The target is a PTS EIIB type-1 domain-containing protein from Cellulomonas.

Target sequence: MDRDRGRGAVPRAARGTARGGGGGDVNDPGVSDEEIARALVALVGGVGNIEAVTSCAVRVRFVLRDFGAVDEDGVRGVPGVVMVARQAGQFQVVLGGRAIPVLRAVRGVLGA

Starting nanobody, numbered sequentially along the chain: EVQLVESGGGLVQAGGSLRLSCVASGITIGDNVLAWYRQPPGNERDWVATIVESLPIYADSVKGRFTVSRDNAKNTLYLQMNSLEPEDTATYYCWDHQNKIWGQGTLVTVSS

Predicted complex (target, then binder):
Amino acid sequence: MDRDRGRGAVPRAARGTARGGGGGDVNDPGVSDEEIARALVALVGGVGNIEAVTSCAVRVRFVLRDFGAVDEDGVRGVPGVVMVARQAGQFQVVLGGRAIPVLRAVRGVLGA
Amino acid sequence: EVQLVESGGGLVQAGGSLRLSCVASGITIGDNVLAWYRQPPGNERDWVATIVESLPIYADSVKGRFTVSRDNAKNTLYLQMNSLEPEDTATYYCWDHQNKIWGQGTLVTVSS
């Protein structure tokens, strides 16, 4: 129940042959990166609340105008979301291997 | 003036079903992020489910038993609750995240 998860080293072994974020093992295989992206954009307060979005290998990071607009319960419930954090003035969403394709989809929602 | 009004609560035996409704007035619910929360007697308000556009998202405790949906033509959010357990006893509230409003609540009592 209250297992300590913070001690794990981040493995740097090859990611396998799959495209990043293609695995169903991290989230519901029936939910697309585009659906996740639209959900995240809405749950962080909509397009107008997002000043910038970036990622690392496993996180999508939102710079937001108003953190009070975030529905954190909803974000945690989105398929593929492992955890959330507020850090360095950002709202960060840990998505594991789907982070980069979800970021790409988020940018499509913002720019399209 | 925006209002959310829940209905459909009542007394039901364990294993039974109820459908809750949350009718919005003064706004069109449209693409709003809408959620159900519940407050068990003597406890804090717990998240139950959120719907983002057409994507439903659920707390682990209700997955597979509850279904959230919206009917925009009726300006209504629904919660279909199946296989009810005594632990589901609570006052259920709907929440519109964009407008930051709660409904008044509807009491669900699940008897063994």

None of these binders has been made or tested; all structures and binding effects are computed predictions.

## Mutant 1: N99T

Think of N99T as a predicted downgrade to binding. Neither side chain at this CDR3 position makes steady contact, so the cost seems indirect. The pose shifts, and the binder loses hydrogen bonds from Tyr37 to target Asp73 and from His97 to the target's Ala69 backbone.

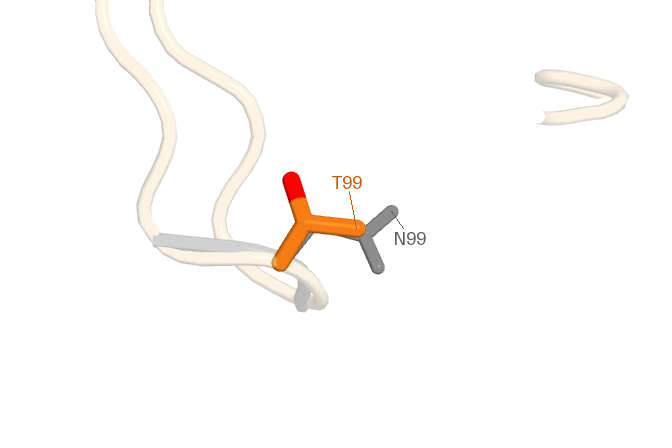
N99T, with the old side chain gray and the new one orange; target residues, blue in these close-ups, are too distant to appear here. These views use one predicted model apiece and draw its polar contacts as dashes; the text goes by what most predictions agree on, which may be fewer bonds.

## Mutant 2: H97F

With H97F, the modelled binder is likely far looser than the current lead. In CDR3, His97 rests against target Ala69 and Asp71 and hydrogen-bonds to their backbone. Phenylalanine has no ring nitrogens for such bonds, which may be why no reliable pose emerges.

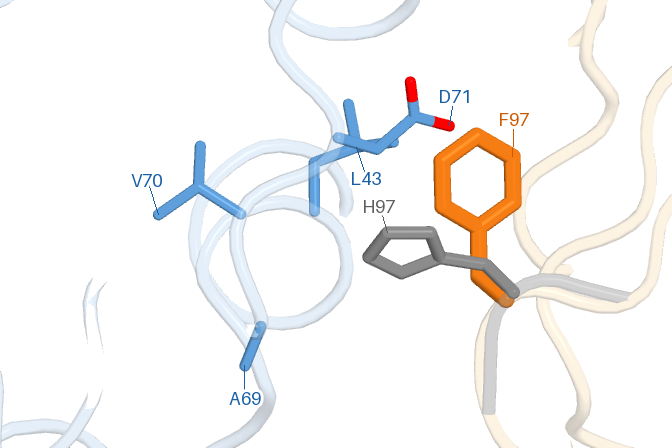
H97F overlaid on the earlier pose, beside target Leu43, Ala69, Val70 and Asp71.

## Mutant 3: P56A, K100M

After P56A and K100M, predicted affinity is higher, and this mutant becomes the current lead. CDR2 position 56 has no steady contact before or after. In CDR3, Met100 gives up lysine's hydrogen bond to the target's Gly68 backbone and only grazes target Gly6 to Val10.

In the shifted pose, binder Ser54 bonds to target Glu35, while binder Leu55 and Ile57 gain packing on target Ala39 and Gly74, respectively. A better-seated CDR2 may explain the gain, but neither mutation can be credited alone.

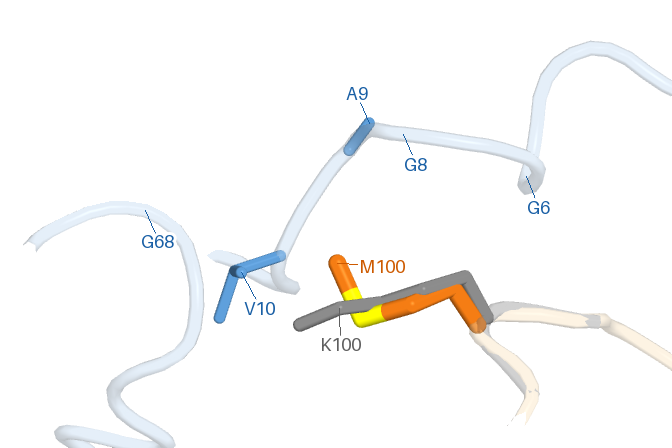
K100M with target Gly6, Gly8, Ala9, Val10 and Gly68.

## Mutant 4: V33A, T50G

Together, V33A and T50G amount to a large downgrade in predicted binding. Val33 in CDR1 packs against Ala42 and Leu43 on a target helix, which alanine hardly reaches. Glycine removes CDR2 Thr50's light contact with target Leu43, Asp71 and Gly74. Trimming both side chains plausibly leaves the area around Leu43 underfilled.

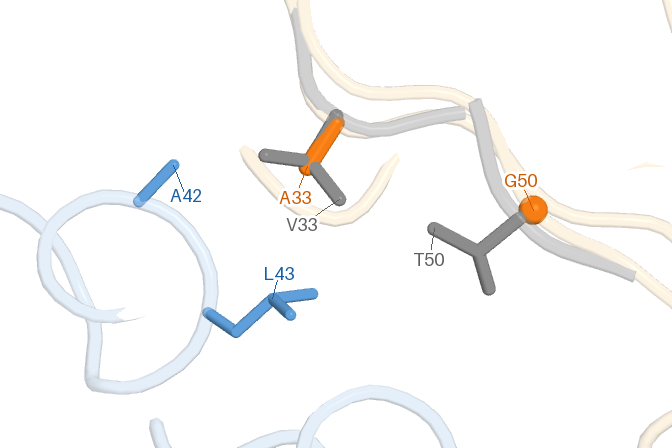
V33A and T50G with target Ala42 and Leu43.

## Mutant 5: N32H, H97K

N32H with H97K gives a binder expected to be much weaker than the current lead. CDR1 position 32 stays off the target. Lys97 keeps the bond to the target's Ala69 backbone, loses the one to Asp71, and trades packing on Val10 for Leu43. A flexible chain may replace the compact ring poorly even beside an acidic residue, though N32H could share the blame.

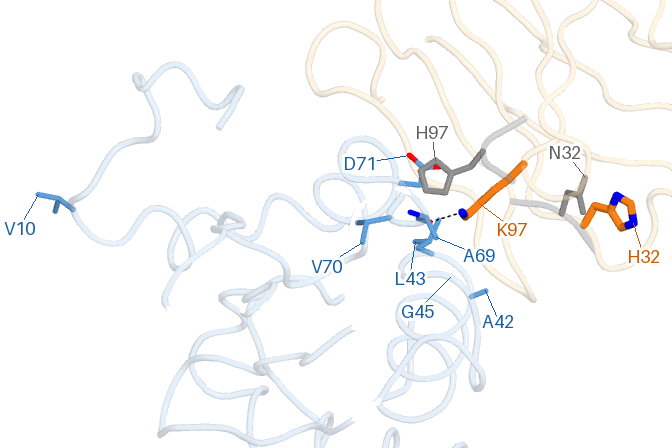
H97K and N32H, with target Val10, Leu43, Ala69 and Asp71 among the residues shown.

## Mutant 6: V52L, S54F, I101D

After V52L, S54F and I101D, computed affinity is far lower. In the current lead, CDR2 Val52 sits against target Ala39 and Leu43, Ser54 bonds to target Glu35, and CDR3 Ile101 lies against target Arg7. Leucine may crowd the helix, phenylalanine cannot make serine's bond, and aspartate replaces a nonpolar surface with charge. The mutant has no dependable pose, and the causes cannot be separated.

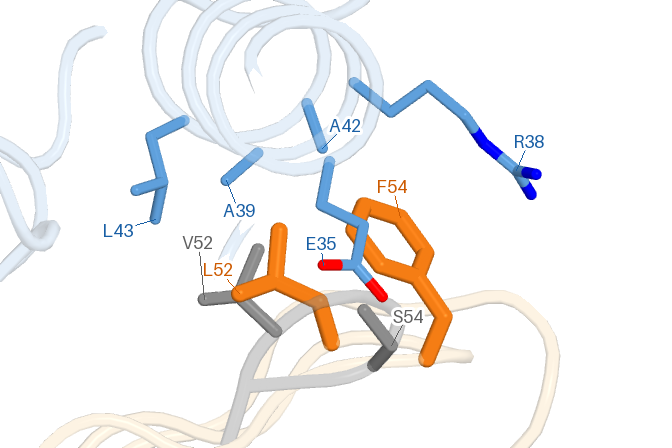
V52L and S54F along target Glu35, Arg38, Ala39, Ala42 and Leu43.

## Mutant 7: V33T

Read V33T as a large predicted downgrade here. Threonine swaps a valine methyl for a hydroxyl and only brushes target Ala42 and Leu43. Elsewhere, binder Tyr37 switches its bond from target Asp73 to Asp71, Glu53 loses its packing on target Arg38, and Ser54 lets go of target Glu35. These wider changes may matter more than the local one.

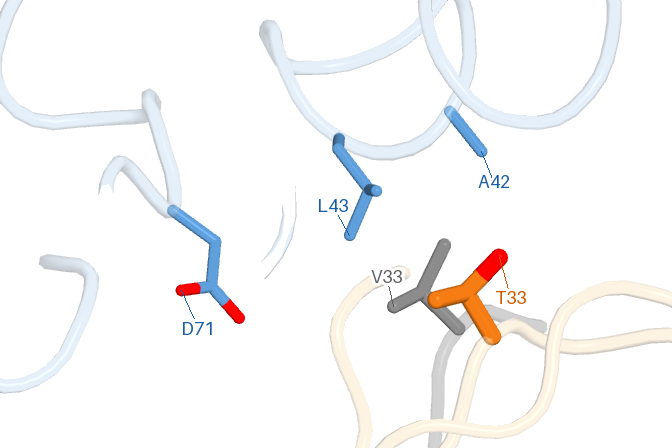
V33T near target Ala42, Leu43 and Asp71.

## Mutant 8: M100W

With M100W, the binder is predicted to hold far less tightly than the current lead. Met100 only skims the target's N-terminal stretch, and its replacement yields no trustworthy placement. Such light contacts explain little, though a bulky, rigid indole may be hard to accommodate here.

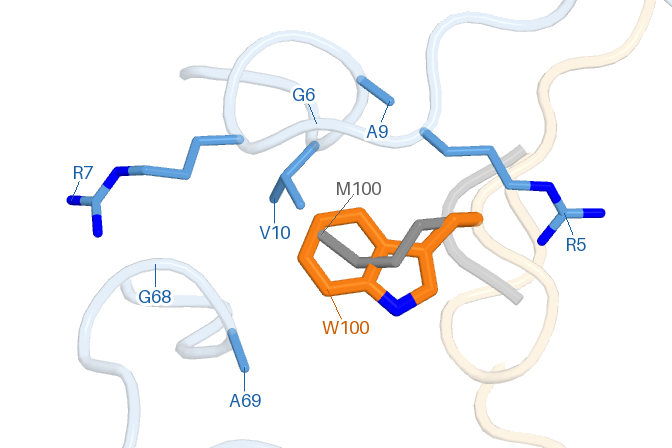
M100W near target Arg5 to Arg7, Ala9, Val10, Gly68 and Ala69.

## Mutant 9: Y58N, W95F

After Y58N and W95F, predicted affinity is lower. CDR2 position 58 has no lasting contact in either design. Trp95 in CDR3 leans on target Pro11, whereas the smaller phenylalanine finds no steady partner, and the binder docks differently. The lost ring surface may contribute, but the two mutations are not tested apart.

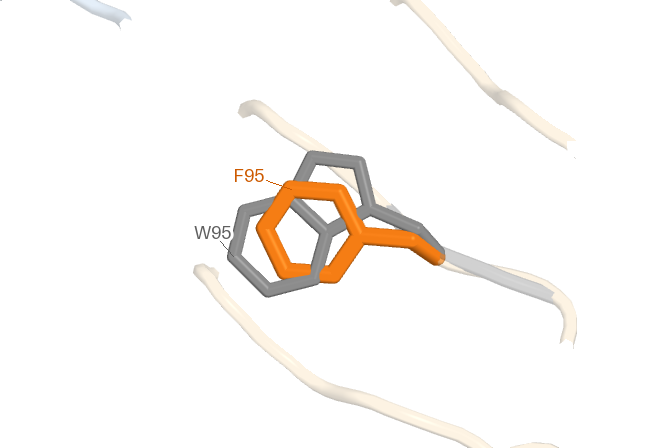
W95F, with no target residue near enough to draw.

## Mutant 10: E53T

E53T counts as a downgrade to modelled binding. Glu53 in CDR2 lies along target Arg38 and Ala39; the shorter threonine bonds to Arg38 and rests on Glu35 instead. Binder Asp31 gains a salt bridge to Arg38, but the shifted pose pulls binder Val52 off target Leu43 and Leu55 off target Ala39, and breaks Tyr37's bond to target Asp73. The new polar contacts apparently fail to repay those losses.

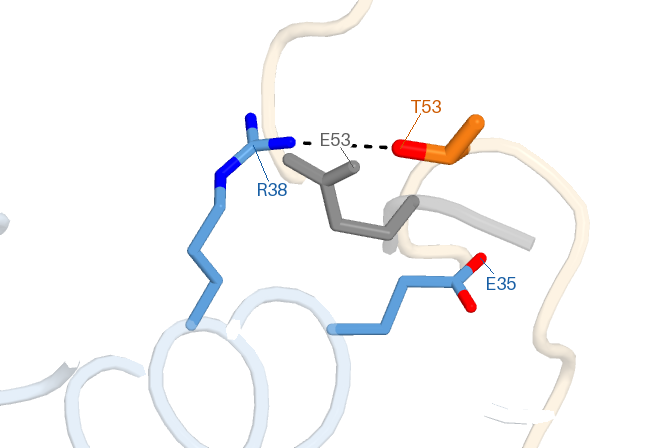
E53T with target Glu35 and Arg38.

## Mutant 11: H97Y

H97Y leaves the modelled binder much looser than the current lead. Tyrosine bonds to target Asp71 and reaches Ala42, but lacks histidine's backbone bonds at Ala69 and Asp71. Binder Tyr37 also leaves target Asp73 for Asp71, and Val52 loses target Leu43. The longer ring seems to push the binder out of register.

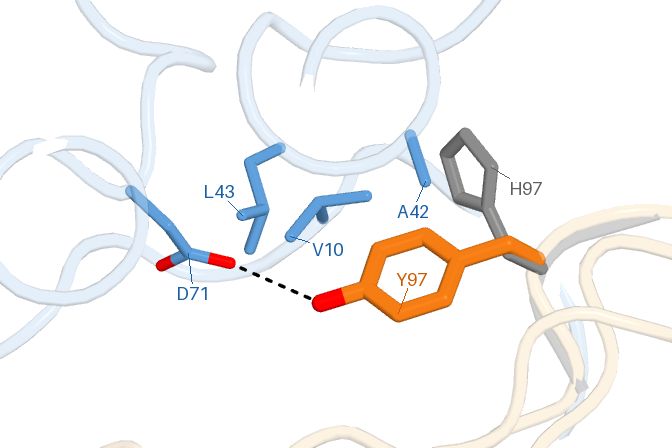
H97Y with target Val10, Ala42, Leu43 and Asp71.

## Mutant 12: H97R

After H97R, expected affinity is far lower. Arginine retains the bond to the target's Ala69 backbone but loses histidine's contacts with Asp71 and Val10, and binder Leu55 comes off target Ala39. With aromatic and basic replacements both faring badly, the site appears to favor histidine's combination of small size and polar ring.

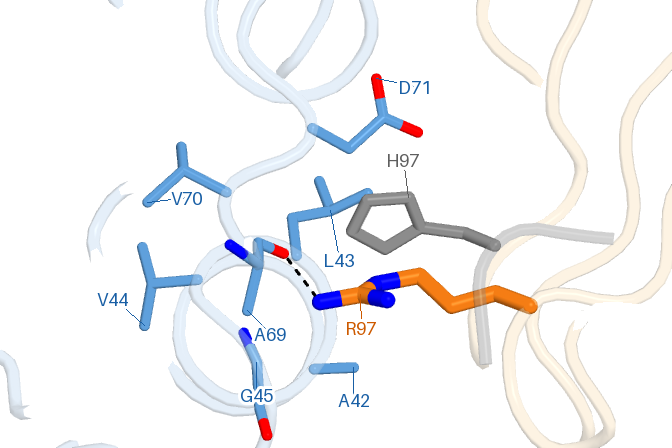
H97R beside target Ala42 to Gly45 and Ala69 to Asp71.

## Mutant 13: I57L

Think of I57L as a predicted upgrade to binding; it joins P56A and K100M in the current lead. Both CDR2 side chains cover target Gly74, Gly77 and Val78, at the end of a helix, so the contacts alone do not explain the gain. Glycines leave the helix surface exposed, and leucine, branching farther from the backbone, may fit it better in the shifted pose.

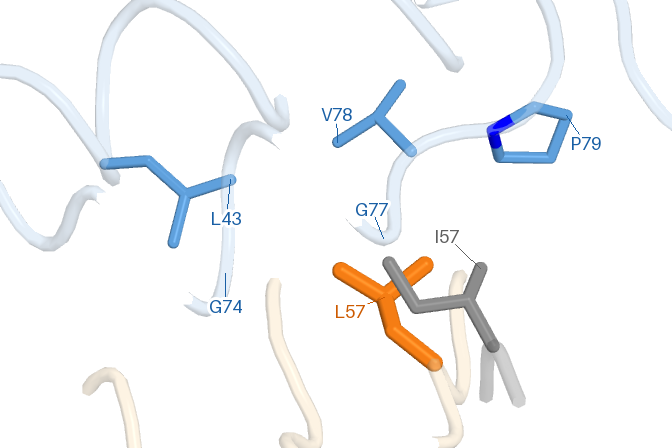
I57L with target Leu43, Gly74, Gly77, Val78 and Pro79.

## Mutant 14: V33T

Repeated on the Leu57 background, V33T gives a binder predicted to be about on par with the current lead, and it is not kept. Valine's packing on target Ala42 becomes glancing contact with Ala42, Leu43 and Asp71. Binder His97 trades packing on target Asp71 for Leu43, and Trp95 gains target Pro11. This time the bonds from binder Tyr37 and Ser54 are not lost, suggesting that threonine's cost depends on how the rest of the binder sits.

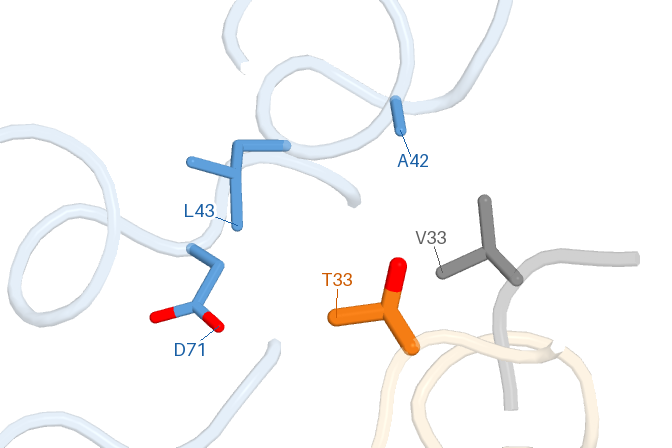
V33T on the Leu57 background, near target Ala42, Leu43 and Asp71.

## Mutant 15: I29V, V33T, N99T

After I29V, V33T and N99T, predicted affinity is higher, and all three enter the current lead. Positions 29 (CDR1) and 99 stay clear of the target, while Thr33 only skims target Ala42 and Leu43. As the pose shifts, binder Glu53 and Leu55 leave target Ala39, but CDR3 gains packing: Trp95 on target Asp71, His97 on Leu43 and Met100 on Ala69.

The benefit may come from this reseating of CDR3. Neither V33T nor N99T helps alone on earlier backgrounds, and I29V is never isolated, so the credit belongs to the combination.

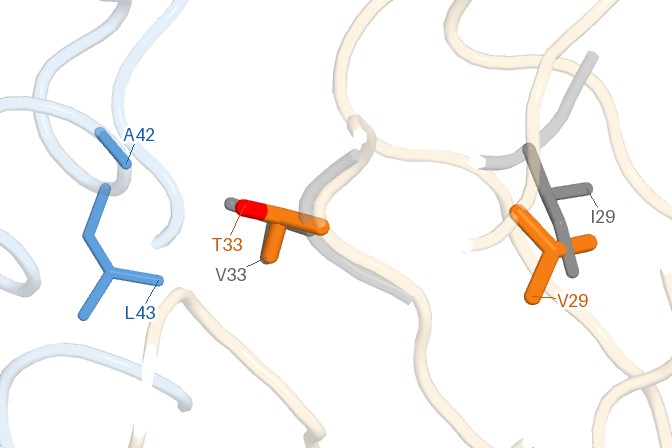
V33T and I29V with target Ala42 and Leu43.

## Mutant 16: T50V, L55Y, Y58K

The CDR2 trio T50V, L55Y and Y58K is a steep predicted downgrade. In the current lead, Thr50 lightly touches target Leu43, Asp71 and Gly74, and Leu55 packs against target Val31 and Glu35. Tyr58 now rests on target Gly22 and bonds to the Gly21 backbone. The mutant cannot be placed with confidence. Losing a hydroxyl at 50, adding bulk at 55 or removing the ring at 58 could each contribute.

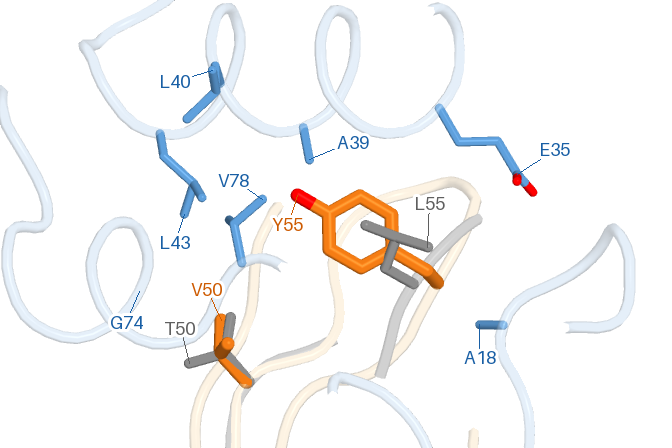
L55Y and T50V overlaid on the earlier pose, near target Glu35, Ala39, Leu43 and Gly74.

## Mutant 17: L57Q

With L57Q, the binder is expected to be far looser than the current lead, and no convincing pose remains. Leucine covers target Gly74, Gly77 and Val78. Glutamine is similar in size, but its amide probably pays to shed water against a patch with no polar side chain to partner it.

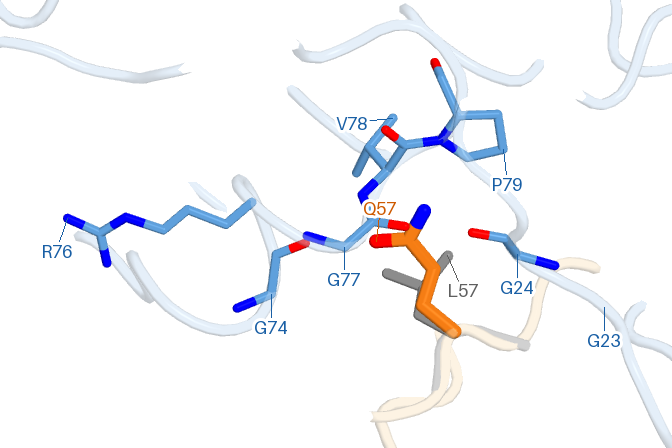
L57Q overlaid on the earlier pose, near target Gly74 and Arg76 to Pro79.

## Mutant 18: S54Y, L57R, Y58F

After S54Y, L57R and Y58F, modelled affinity is much lower, and the pose is uncertain. Tyrosine is far larger than the serine that bonds to target Glu35. Arginine brings charge to the target's Gly74, Gly77 and Val78 patch, and phenylalanine removes a hydroxyl beside target Gly21. The result agrees with a nonpolar preference at 57 but does not isolate it.

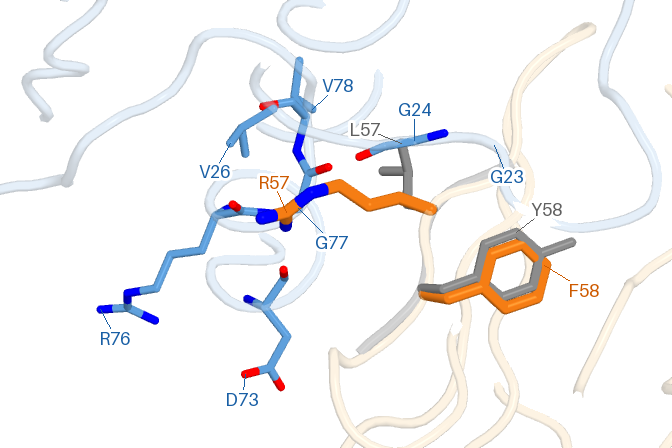
L57R and Y58F overlaid on the earlier pose, near target Gly23, Gly24, Arg76, Gly77 and Val78.

## Mutant 19: T33W, V52I, W95H

Taken together, T33W, V52I and W95H are a major downgrade to predicted binding, with no credible docking. Binder Thr33 and Val52 both lie by target Leu43, so enlarging them may crowd that helix. Histidine also shrinks the ring that rests on target Asp71. The individual effects remain unresolved.

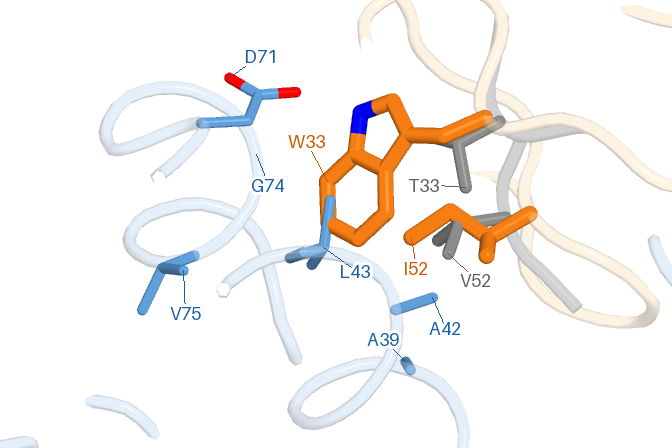
T33W and V52I overlaid on the earlier pose, near target Ala39, Ala42, Leu43 and Asp71.

## The final design

Mutant 15 is the best overall, carrying I29V, V33T, P56A, I57L, N99T and K100M. It has a confidently modelled interface and is predicted to bind far better than the starting nanobody.

Final sequence: EVQLVESGGGLVQAGGSLRLSCVASGITVGDNTLAWYRQPPGNERDWVATIVESLALYADSVKGRFTVSRDNAKNTLYLQMNSLEPEDTATYYCWDHQTMIWGQGTLVTVSS

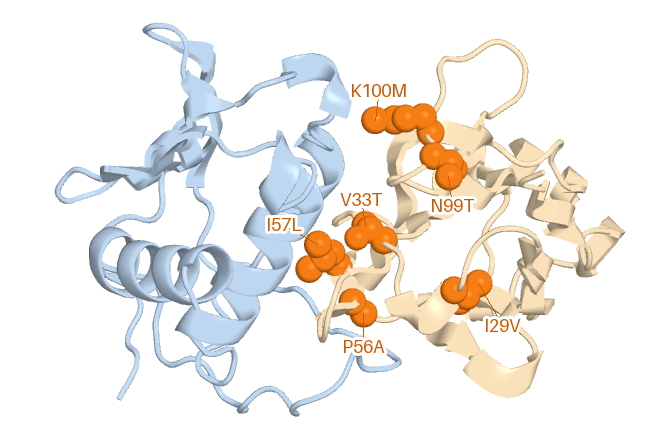
The final complex, with the target pale blue, the binder pale orange and side chains that differ from the start as orange spheres.

## What the target wants

The predictions favor a nonpolar side chain at binder position 57 over target Gly74, Gly77 and Val78, with leucine ahead of isoleucine and glutamine far behind. They also favor histidine at 97, bonded to the target's Ala69 backbone and packed against Leu43 and Asp71. Nearby, framework Tyr37 and Trp47, never mutated, hold target Asp73, while binder Trp95 rests on target Asp71 and Met100 on Ala69.

Along the target helix from Glu35 to Leu43, the favored set is binder Val52 against Ala39 and Leu43, Glu53 along Arg38, Ser54 bonded to Glu35, and Leu55 against Glu35 and nearby Val31. Binder Tyr58 and Thr67 meet the target's glycine-rich loop. Apart from Glu53, support for these choices comes only from combined mutations or modelled contacts. Position 33 takes valine or, on a suitable background, threonine.

The models argue against replacing His97, putting polarity at 57, threonine at 53 or tryptophan at 100, and, less certainly, adding bulk at 33, 52, 54 or 55. Mutations that barely reach the target can still move the whole pose, so their predicted effects need rechecking on each new background.